The target is a four-helix bundle protein from a Patescibacteria bacterium, possibly one domain of a longer chain. Its site is a largely helical surface that mixes charged, polar and aromatic side chains.

Target sequence: MAQYSHLPIYIKTYEFIKFVYRVVQQFRKEYKYSLGAELQQIIWQVLDEIIQTNSLPDSQKKEGIEKISRLFDKFKIRFRLAYEIGLITSKKFSQAQKEFGG

Starting antibody Fv: VH: EVQLQQSGPELVKPGASVKISCKASGYTSNNVLFNWVKQSHGKNLEWIGLIDLLFGNARYNQKFKGKATLTVDKSSRTAYMELLSLTSEDSAVYYCAREPISWPYFDVWGAGTTVTVSS VL: DIQMTQTTSSLSASLGDRVTISCRASQDGDIVVHWYQQKPDGTVNLLIFYTDSLQSGVPSRFSGSGSGTDYSLTISNLEQEDIATYFCQQDNGTRRTFGGGTKLEIK

In silico complex, binder last:
């Protein structure tokens, strides 16, 4: 069992990945494999960077944390676009923010 | 705290246009949208549209396409709304409201700009 | 488009009362509802977002609830400063619509 699998941020991000897959599953076909795939790819990159940053000495973690934050910002903009064009309902969007907006 | 400062009241003639402004002051992220809301007769609120501060992309309520044009100046954090071909039906108070990109609700409102169209 | 109806346009209540303001959606569109307060001077404040979440700085006597087509704002222990018009608003990602407002007055 990898030590990072017990970290709160790892667990929360993994649960969010599952949520993103469920949401993308409902996208119209023309968006599922474009915008949907981008959302999935970025959130996996977030998890990968969490794992990598956790393996660093504390003195070196700042750059990794900043990269995680930039990846989340990229995700948020695209997630918002999906919401604006009707791919994500208001209820699903609010659920993401209530559960994972921290 | 963030505040939205709207331009002053406008008295205009039918057929003219008017451009009103909304400036954000205080610390805020550039990941915000400016929304515009019309209030007729001190009662009914109607969403006009929004514009993204960072990219300048606007989206309109279909009812207001051709009537309203939204722009932003990112460097001054100022949103603008131009109303075209004014009629008495356009007389209203126009609010701007901030919407964070991650939180789709209007958390800060301007004080409103009264536009009066009279002959 | 989902229309929001506030059937009560005006409401009178006494200080200390519990007041409930209703808002009905024309259909269940998997929506959330936000509540705004417009003071007599025109100042507009967000009170409740995402149906039941209290905005920072808003007194805890305000609460929201609802699902499907029926939504409400409750003010427990009404105070003089609560004289205002209250608007519900839905946002389905593409369009935003407001209820007609409920004006609250103190007897």
């Amino acid at each position: 069992m990898a030590q990072y699998s017990h970290l709160p941020i790892y667990i929360k991000t993994y649960e969010f990945i599952k949520f993103v897959y469920r949401v993308v599953q409902q996208f119209r076909k023309e968006y599922k494999y474009s915008l949907g795939a981008e959302l999935q790819q970025i959130i996996w990159q977030v998890l990968d960077e969490i794992i990598q940053t956790n393996s660093l000495p504390d003195s070196q973690k700042k750059e990794g944390i900043e990269k995680i934050s930039r990846l989340f910002d990229k995700f948020k903009i695209r997630f918002r676009l999906a919401y604006e064009i009707g791919l994500i309902t208001s209820k699903k969007f609010s659920q993401a923010q209530k559960e994972f907006g921290g | 705290e963030v505040q939205l400062q709207q331009s002053g009241p406008e008295l205009v003639k039918p057929g003219a246009s008017v451009k009103i402004s909304c400036k954000a002051s205080g610390y805020t992220s550039n990941n915000v949208l400016f929304n515009w809301v019309k209030q007729s007769h001190g009662k009914n609120l109607e969403w006009i549209g929004l514009i993204d501060l960072l990219f300048g992309n606007a989206r309109y309520n279909q009812k207001f396409k051709g009537k309203a044009t939204l722009t932003v100046d990112k460097s001054s954090r100022t949103a603008y709304m131009e109303l075209l071909s004014l009629t008495s039906e356009d007389s209203a108070v126009y609010y701007c409201a901030r919407e964070p990109i991650s939180w789709p609700y209007f958390d800060v409102w301007g004080a409103g700009t009264t536009v009066t169209v009279s002959s | 488009d989902i229309q929001m109806t506030q059937t009560t346009s005006s409401l009178s209540a006494s200080l200390g009362d519990r007041v409930t303001i209703s808002c009905r959606a024309s259909q269940d569109g998997d929506i959330v509802v936000h509540w705004y307060q417009q003071k007599p001077d025109g100042t507009v404040n967000l009170l409740i977002f995402y149906t039941d979440s209290l905005q920072s700085g808003v007194p805890s006597r305000f609460s929201g609830s609802g699902s499907g087509t029926d939504y409400s704002l409750t003010i427990s222990n009404l105070e003089q400063e609560d004289i205002a018009t209250y608007f519900c608003q839905q946002d389905n990602g593409t369009r935003r619509t407001f209820g007609g407002g409920t004006k609250l007055e103190i007897k």

All structures and outcomes here are predictions, with no affinity measurements behind them. Numbering is sequential along each chain, and residues without a heavy-chain or light-chain label belong to the target. Each variant is built on, and compared with, the best design so far, called the baseline.

Heavy-chain Pro100→Leu and Pro104→Leu, both in CDR-H3, are predicted to boost binding greatly. Heavy-chain Leu104 keeps the proline's packing on Tyr83 and Phe93 and adds Ser90, suggesting that a longer aliphatic side chain fills this aromatic patch better. Heavy-chain position 100 only grazes Arg80 either way. Nearby, heavy-chain Arg59 gains a salt bridge to Glu84. The pair becomes the baseline.

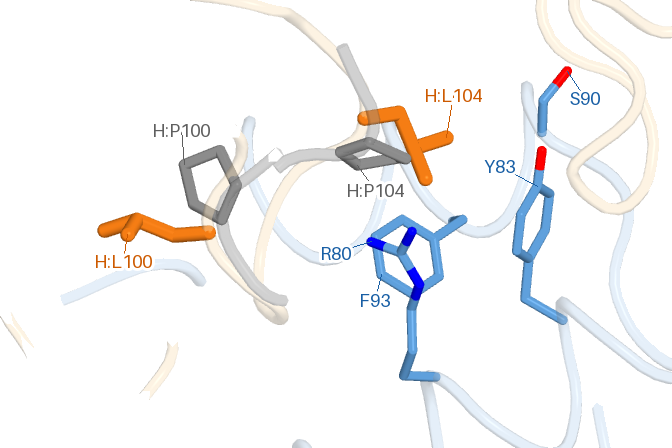
Heavy-chain Pro100→Leu and Pro104→Leu (old side chains gray, new orange) are shown with target Arg80, Tyr83, Ser90 and Phe93 (blue). Each close-up shows one of several predicted models, with close polar atoms joined by dashes; the description keeps to bonds found in a majority of the models.

With heavy-chain Leu50→Tyr, Ile101→Asp and Ser102→Arg, the modelled interface deteriorates sharply. Heavy-chain Ile101 packed on Ile77 and Arg80 and made a backbone hydrogen bond to Arg80; aspartate does neither. The new arginine leaves Lys76 for Arg80, probably an unfavorable meeting of like charges, and the tyrosine finds no steady partner. The baseline stands.

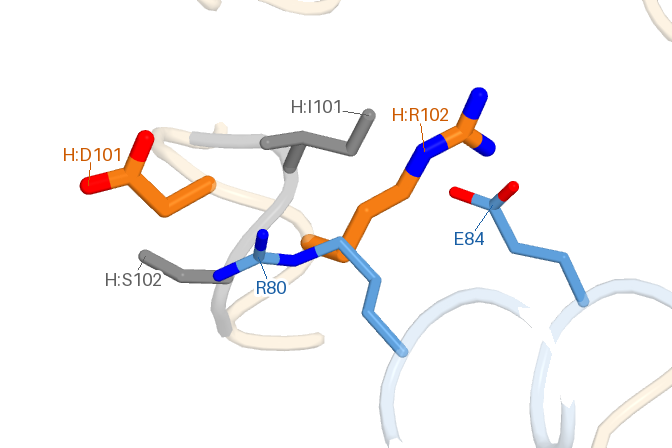
Heavy-chain Ile101→Asp and Ser102→Arg appear near Arg80 and Glu84, with the old binder laid onto the new pose.

The variant carrying heavy-chain Glu99→Thr and light-chain Val32→His is inferior by the score and is dropped. Threonine gives up the glutamate's salt bridge to Arg80. In CDR-L1, histidine hydrogen-bonds to Ser94 but loses the valine's packing there and on Ser90, while light-chain Asp52 loses its salt bridge to Lys98. Any of these losses could contribute.

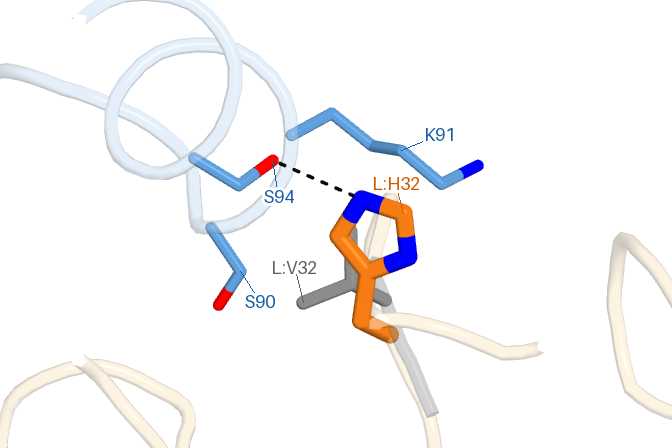
Light-chain Val32→His is shown with Ser90, Lys91 and Ser94.

Heavy-chain Leu100→Phe with light-chain Asn92→His and Arg96→Tyr is predicted to be harmless but brings no gain. The tyrosine replaces a like-charge approach to Arg80 with a hydrogen bond, while the other two residues stay peripheral. Hydrogen bonds elsewhere are both gained and lost, perhaps cancelling out. The baseline is unchanged.

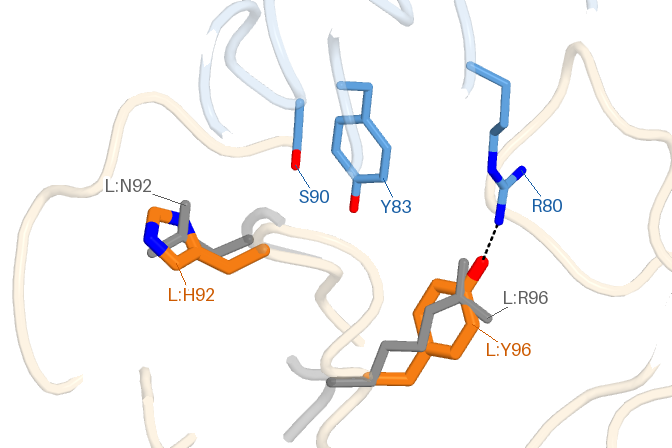
Light-chain Asn92→His and Arg96→Tyr are drawn with Arg80, Tyr83 and Ser90.

Heavy-chain Asn31→Leu and Glu99→Met are predicted to stabilize the complex. In CDR-H1, where asparagine had no steady contact, leucine packs on Asp73 and Ile77, extending nonpolar contact along the helix. Methionine forfeits the Arg80 salt bridge, which therefore seems dispensable in this setting, and heavy-chain Leu33 now packs on that arginine. Both mutations are carried forward.

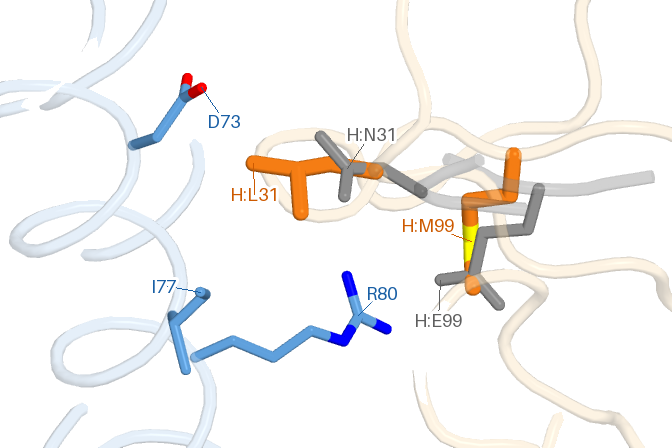
Heavy-chain Asn31→Leu and Glu99→Met are shown with Asp73, Ile77 and Arg80.

Heavy-chain Leu33→Tyr, Ile101→Thr and Trp103→Gln are predicted to diminish binding. The tyrosine adds a hydrogen bond to Glu84, but threonine loses the isoleucine's packing on Lys76 and Ile77, and glutamine loses the tryptophan's on Gln97. The backbone bonds to Arg80 survive, so reduced packing is the likelier cause. None is kept.

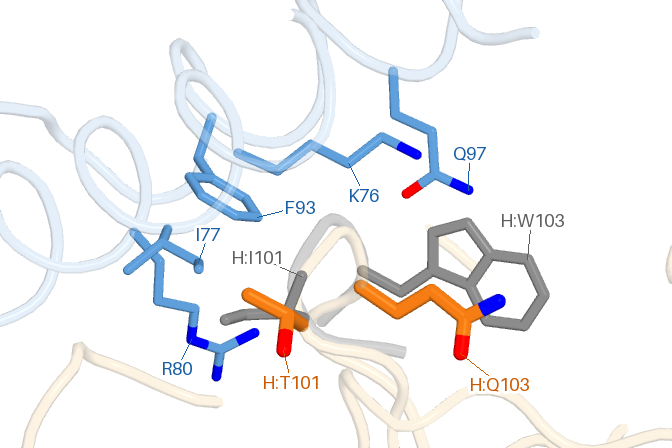
Heavy-chain Ile101→Thr and Trp103→Gln appear with Lys76, Ile77, Arg80, Phe93 and Gln97.

Heavy-chain Leu100→Val with light-chain Tyr50→Trp and Arg96→Lys is predicted to be harmful, so the baseline holds. In CDR-L2, tryptophan still covers Ser94, Gln97 and Lys98 but lacks the tyrosine's hydrogen bond to Gln97. Lysine retains the positive charge beside Arg80, and valine remains marginal.

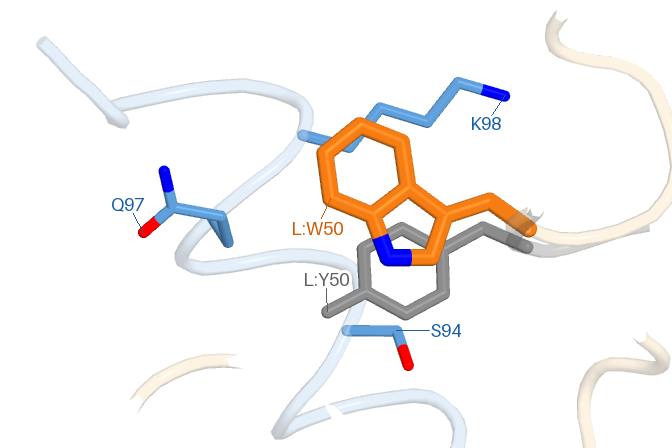
Light-chain Tyr50→Trp is drawn with Ser94, Gln97 and Lys98.

Combining heavy-chain Arg59→Tyr with light-chain Gly93→Phe gives a variant inferior by the score, which is set aside. The neutral tyrosine cannot sustain the CDR-H2 salt bridge to Glu84. Phenylalanine keeps the CDR-L3 backbone bond to Tyr83 and reaches Gly86, but packing on Tyr83 and Ser94 is lost elsewhere in the light chain.

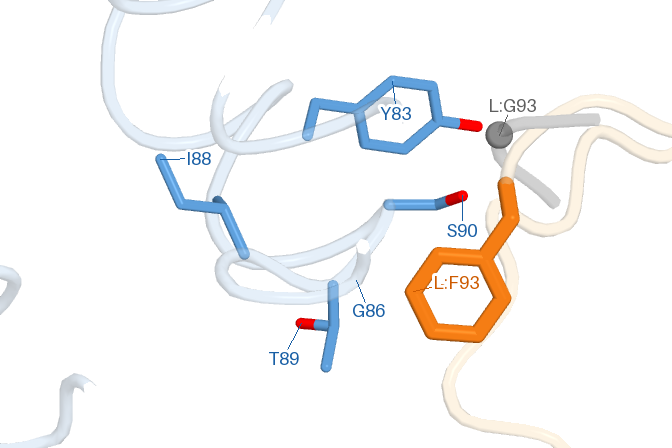
Light-chain Gly93→Phe is shown with Tyr83, Gly86, Ile88, Thr89 and Ser90.

With heavy-chain Asp52→Phe and Trp103→Arg plus light-chain Arg96→Ser, the modelled interface improves. The new arginine preserves the tryptophan's backbone bond to Arg80 and packing on Gln97, and adds a hydrogen bond to Gln97. Serine removes a positive charge near Arg80, which may help, although the earlier variant with tyrosine there gained nothing overall. Heavy-chain position 52 has no steady contact in either form. This becomes the baseline.

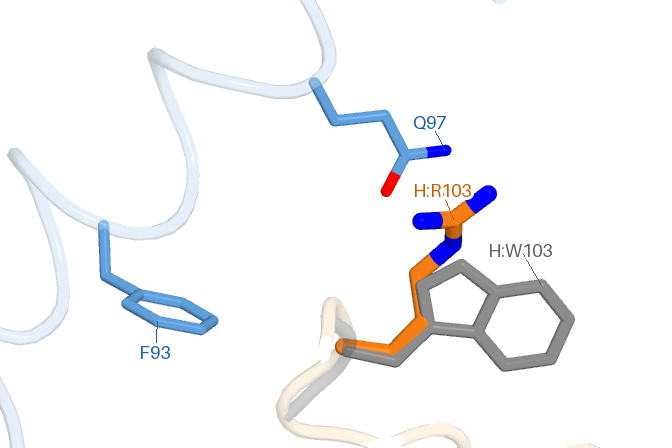
Heavy-chain Trp103→Arg appears with Phe93 and Gln97.

Heavy-chain Tyr105→Ala and light-chain Tyr50→Ile are predicted to destabilize the complex severely and are discarded. The light-chain tyrosine packed on Ser94 and Gln97 and hydrogen-bonded to the latter, which the heavy-chain tyrosine only brushed. Losing both rings may leave this edge unsupported, but the variant cannot be placed reliably, so its contacts are unknown.

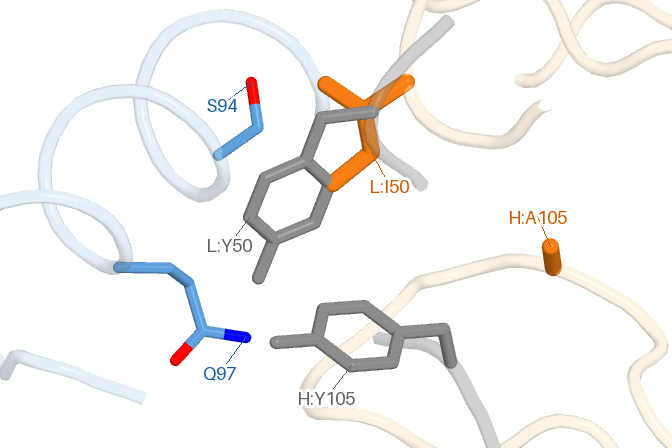
Heavy-chain Tyr105→Ala and light-chain Tyr50→Ile are drawn with Ser94 and Gln97.

Heavy-chain Leu104→Phe with light-chain Ile31→Leu and Gly93→Ser is far inferior by the score. Phenylalanine adds Ser94 to the leucine's contacts, serine adds packing on Tyr83 and Glu84, and light-chain position 31 loses only a faint touch on Ser90 and Lys91. These contacts do not explain the decline. The baseline stays.

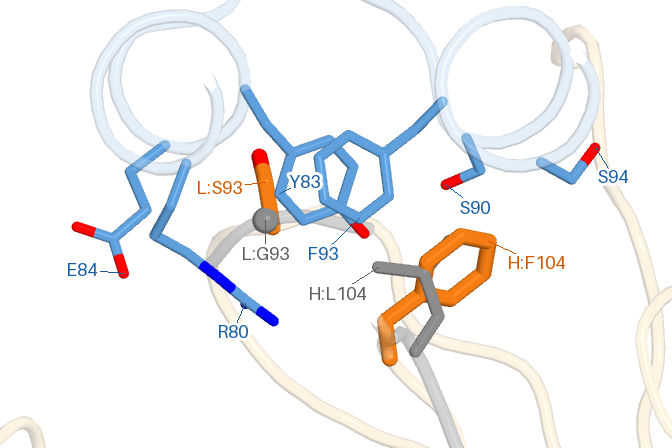
Heavy-chain Leu104→Phe and light-chain Gly93→Ser are shown with Arg80, Tyr83, Glu84, Ser90, Phe93 and Ser94.

Heavy-chain Arg59→Lys and Leu104→Phe are predicted to diminish binding greatly and are not retained. Lysine keeps the Glu84 salt bridge and phenylalanine meets the same residues as leucine, yet heavy-chain Arg103 loses its hydrogen bond to Gln97 and light-chain Asp91 its backbone bond to Ser90. Both variants with this phenylalanine fare badly, suggesting that the ring fits poorly, although it is never tested alone.

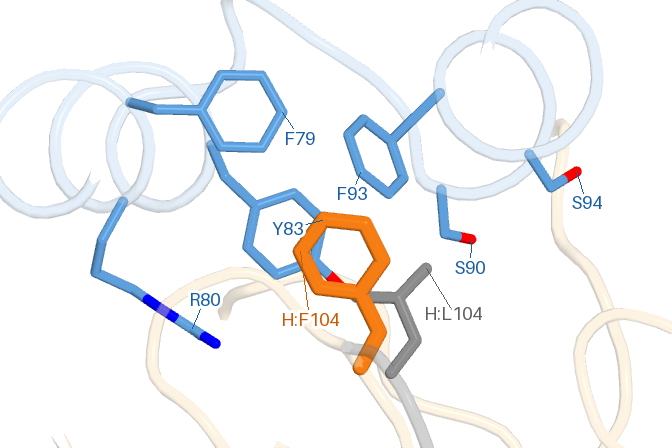
Heavy-chain Leu104→Phe appears with Phe79, Arg80, Tyr83, Ser90, Phe93 and Ser94.

Heavy-chain Ile101→Val and light-chain Phe49→Tyr leave predicted binding essentially level, and the baseline remains. Valine trades packing on Ile77 for Arg80 while keeping the Lys76 contact and the backbone bond, so a smaller branched hydrophobe appears tolerated. The light-chain framework position scarcely reaches Gln97 with either ring.

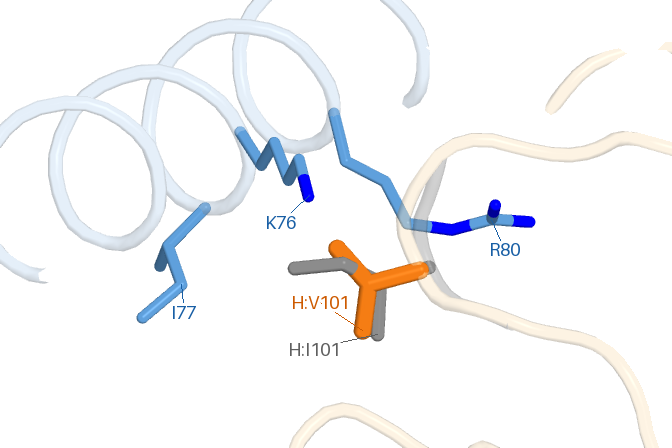
Heavy-chain Ile101→Val is drawn with Lys76, Ile77 and Arg80.

Under heavy-chain Leu31→Val, Ile101→Pro and Ser102→Trp, the modelled interface deteriorates markedly. Tryptophan, replacing a serine that rested on Lys76, reaches in among Phe16, Phe72, Phe75 and Phe79 and hydrogen-bonds to Gln97. However, valine barely reaches Asp73 and Ile77, and proline loses the packing on Lys76 and Ile77. Those losses, or crowding by the large ring, may outweigh the new contacts. The variant is dropped.

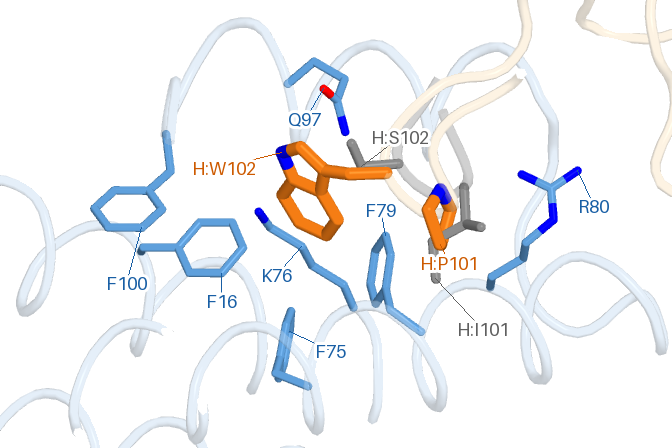
Heavy-chain Ile101→Pro and Ser102→Trp are shown with Phe16, Phe75, Lys76, Phe79, Arg80, Gln97 and Phe100.

Heavy-chain Leu31→Arg and Arg103→Gly are predicted to be harmful and are not adopted. The new arginine forms a salt bridge with Asp73 but gives up the leucine's packing on Ile77. Glycine keeps the backbone bond to Arg80 and loses both the packing and the hydrogen bond at Gln97, losses that the added charge pair apparently cannot offset.

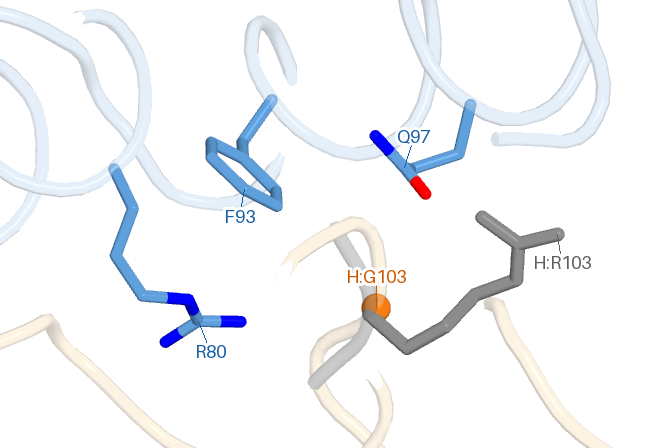
Heavy-chain Arg103→Gly appears with Arg80, Phe93 and Gln97.

The best design overall combines heavy-chain Asn31→Leu, Asp52→Phe, Glu99→Met, Pro100→Leu, Trp103→Arg and Pro104→Leu with light-chain Arg96→Ser. It is far superior to the start by the score, and its interface is modelled with confidence.

Final Fv: VH: EVQLQQSGPELVKPGASVKISCKASGYTSNLVLFNWVKQSHGKNLEWIGLIFLLFGNARYNQKFKGKATLTVDKSSRTAYMELLSLTSEDSAVYYCARMLISRLYFDVWGAGTTVTVSS VL: DIQMTQTTSSLSASLGDRVTISCRASQDGDIVVHWYQQKPDGTVNLLIFYTDSLQSGVPSRFSGSGSGTDYSLTISNLEQEDIATYFCQQDNGTRSTFGGGTKLEIK

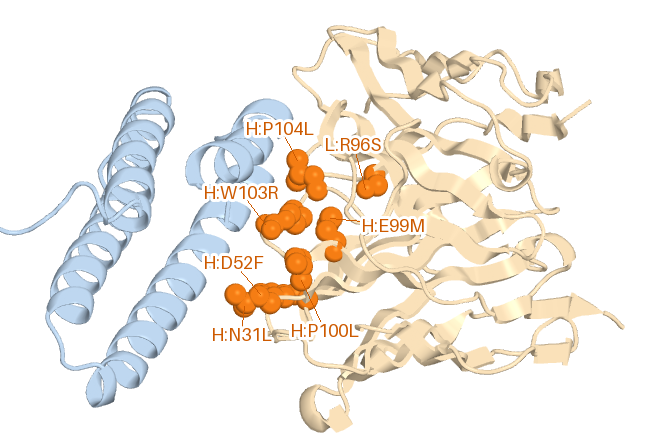
The final complex is shown with the target pale blue, the binder pale orange and side chains that differ from the start as orange spheres.

Because mutations always come in groups, preferences at single positions are inferences. The predictions favor aliphatic packing: heavy-chain Leu31 against Asp73 and Ile77, isoleucine or valine at heavy-chain 101 beside Lys76, and heavy-chain Leu104 on Tyr83, Ser90 and Phe93. Gln97 suits side chains that both pack and hydrogen-bond, namely heavy-chain Arg103 and light-chain Tyr50. Salt bridges join heavy-chain Arg59 to Glu84 and light-chain Asp52 to Lys98. Backbone hydrogen bonds tie CDR-H3 to Arg80 and CDR-L3 to Tyr83 and Ser90, while light-chain Asp30 and Val32 hold the stretch from Thr89 to Ser94.

The predictions disfavor phenylalanine at heavy-chain 104, bulky residues at heavy-chain 102, polar residues or proline at heavy-chain 101, and replacement of light-chain Tyr50 or heavy-chain Arg59. They also lean against trading packing on Ile77 or Gln97 for a new polar contact.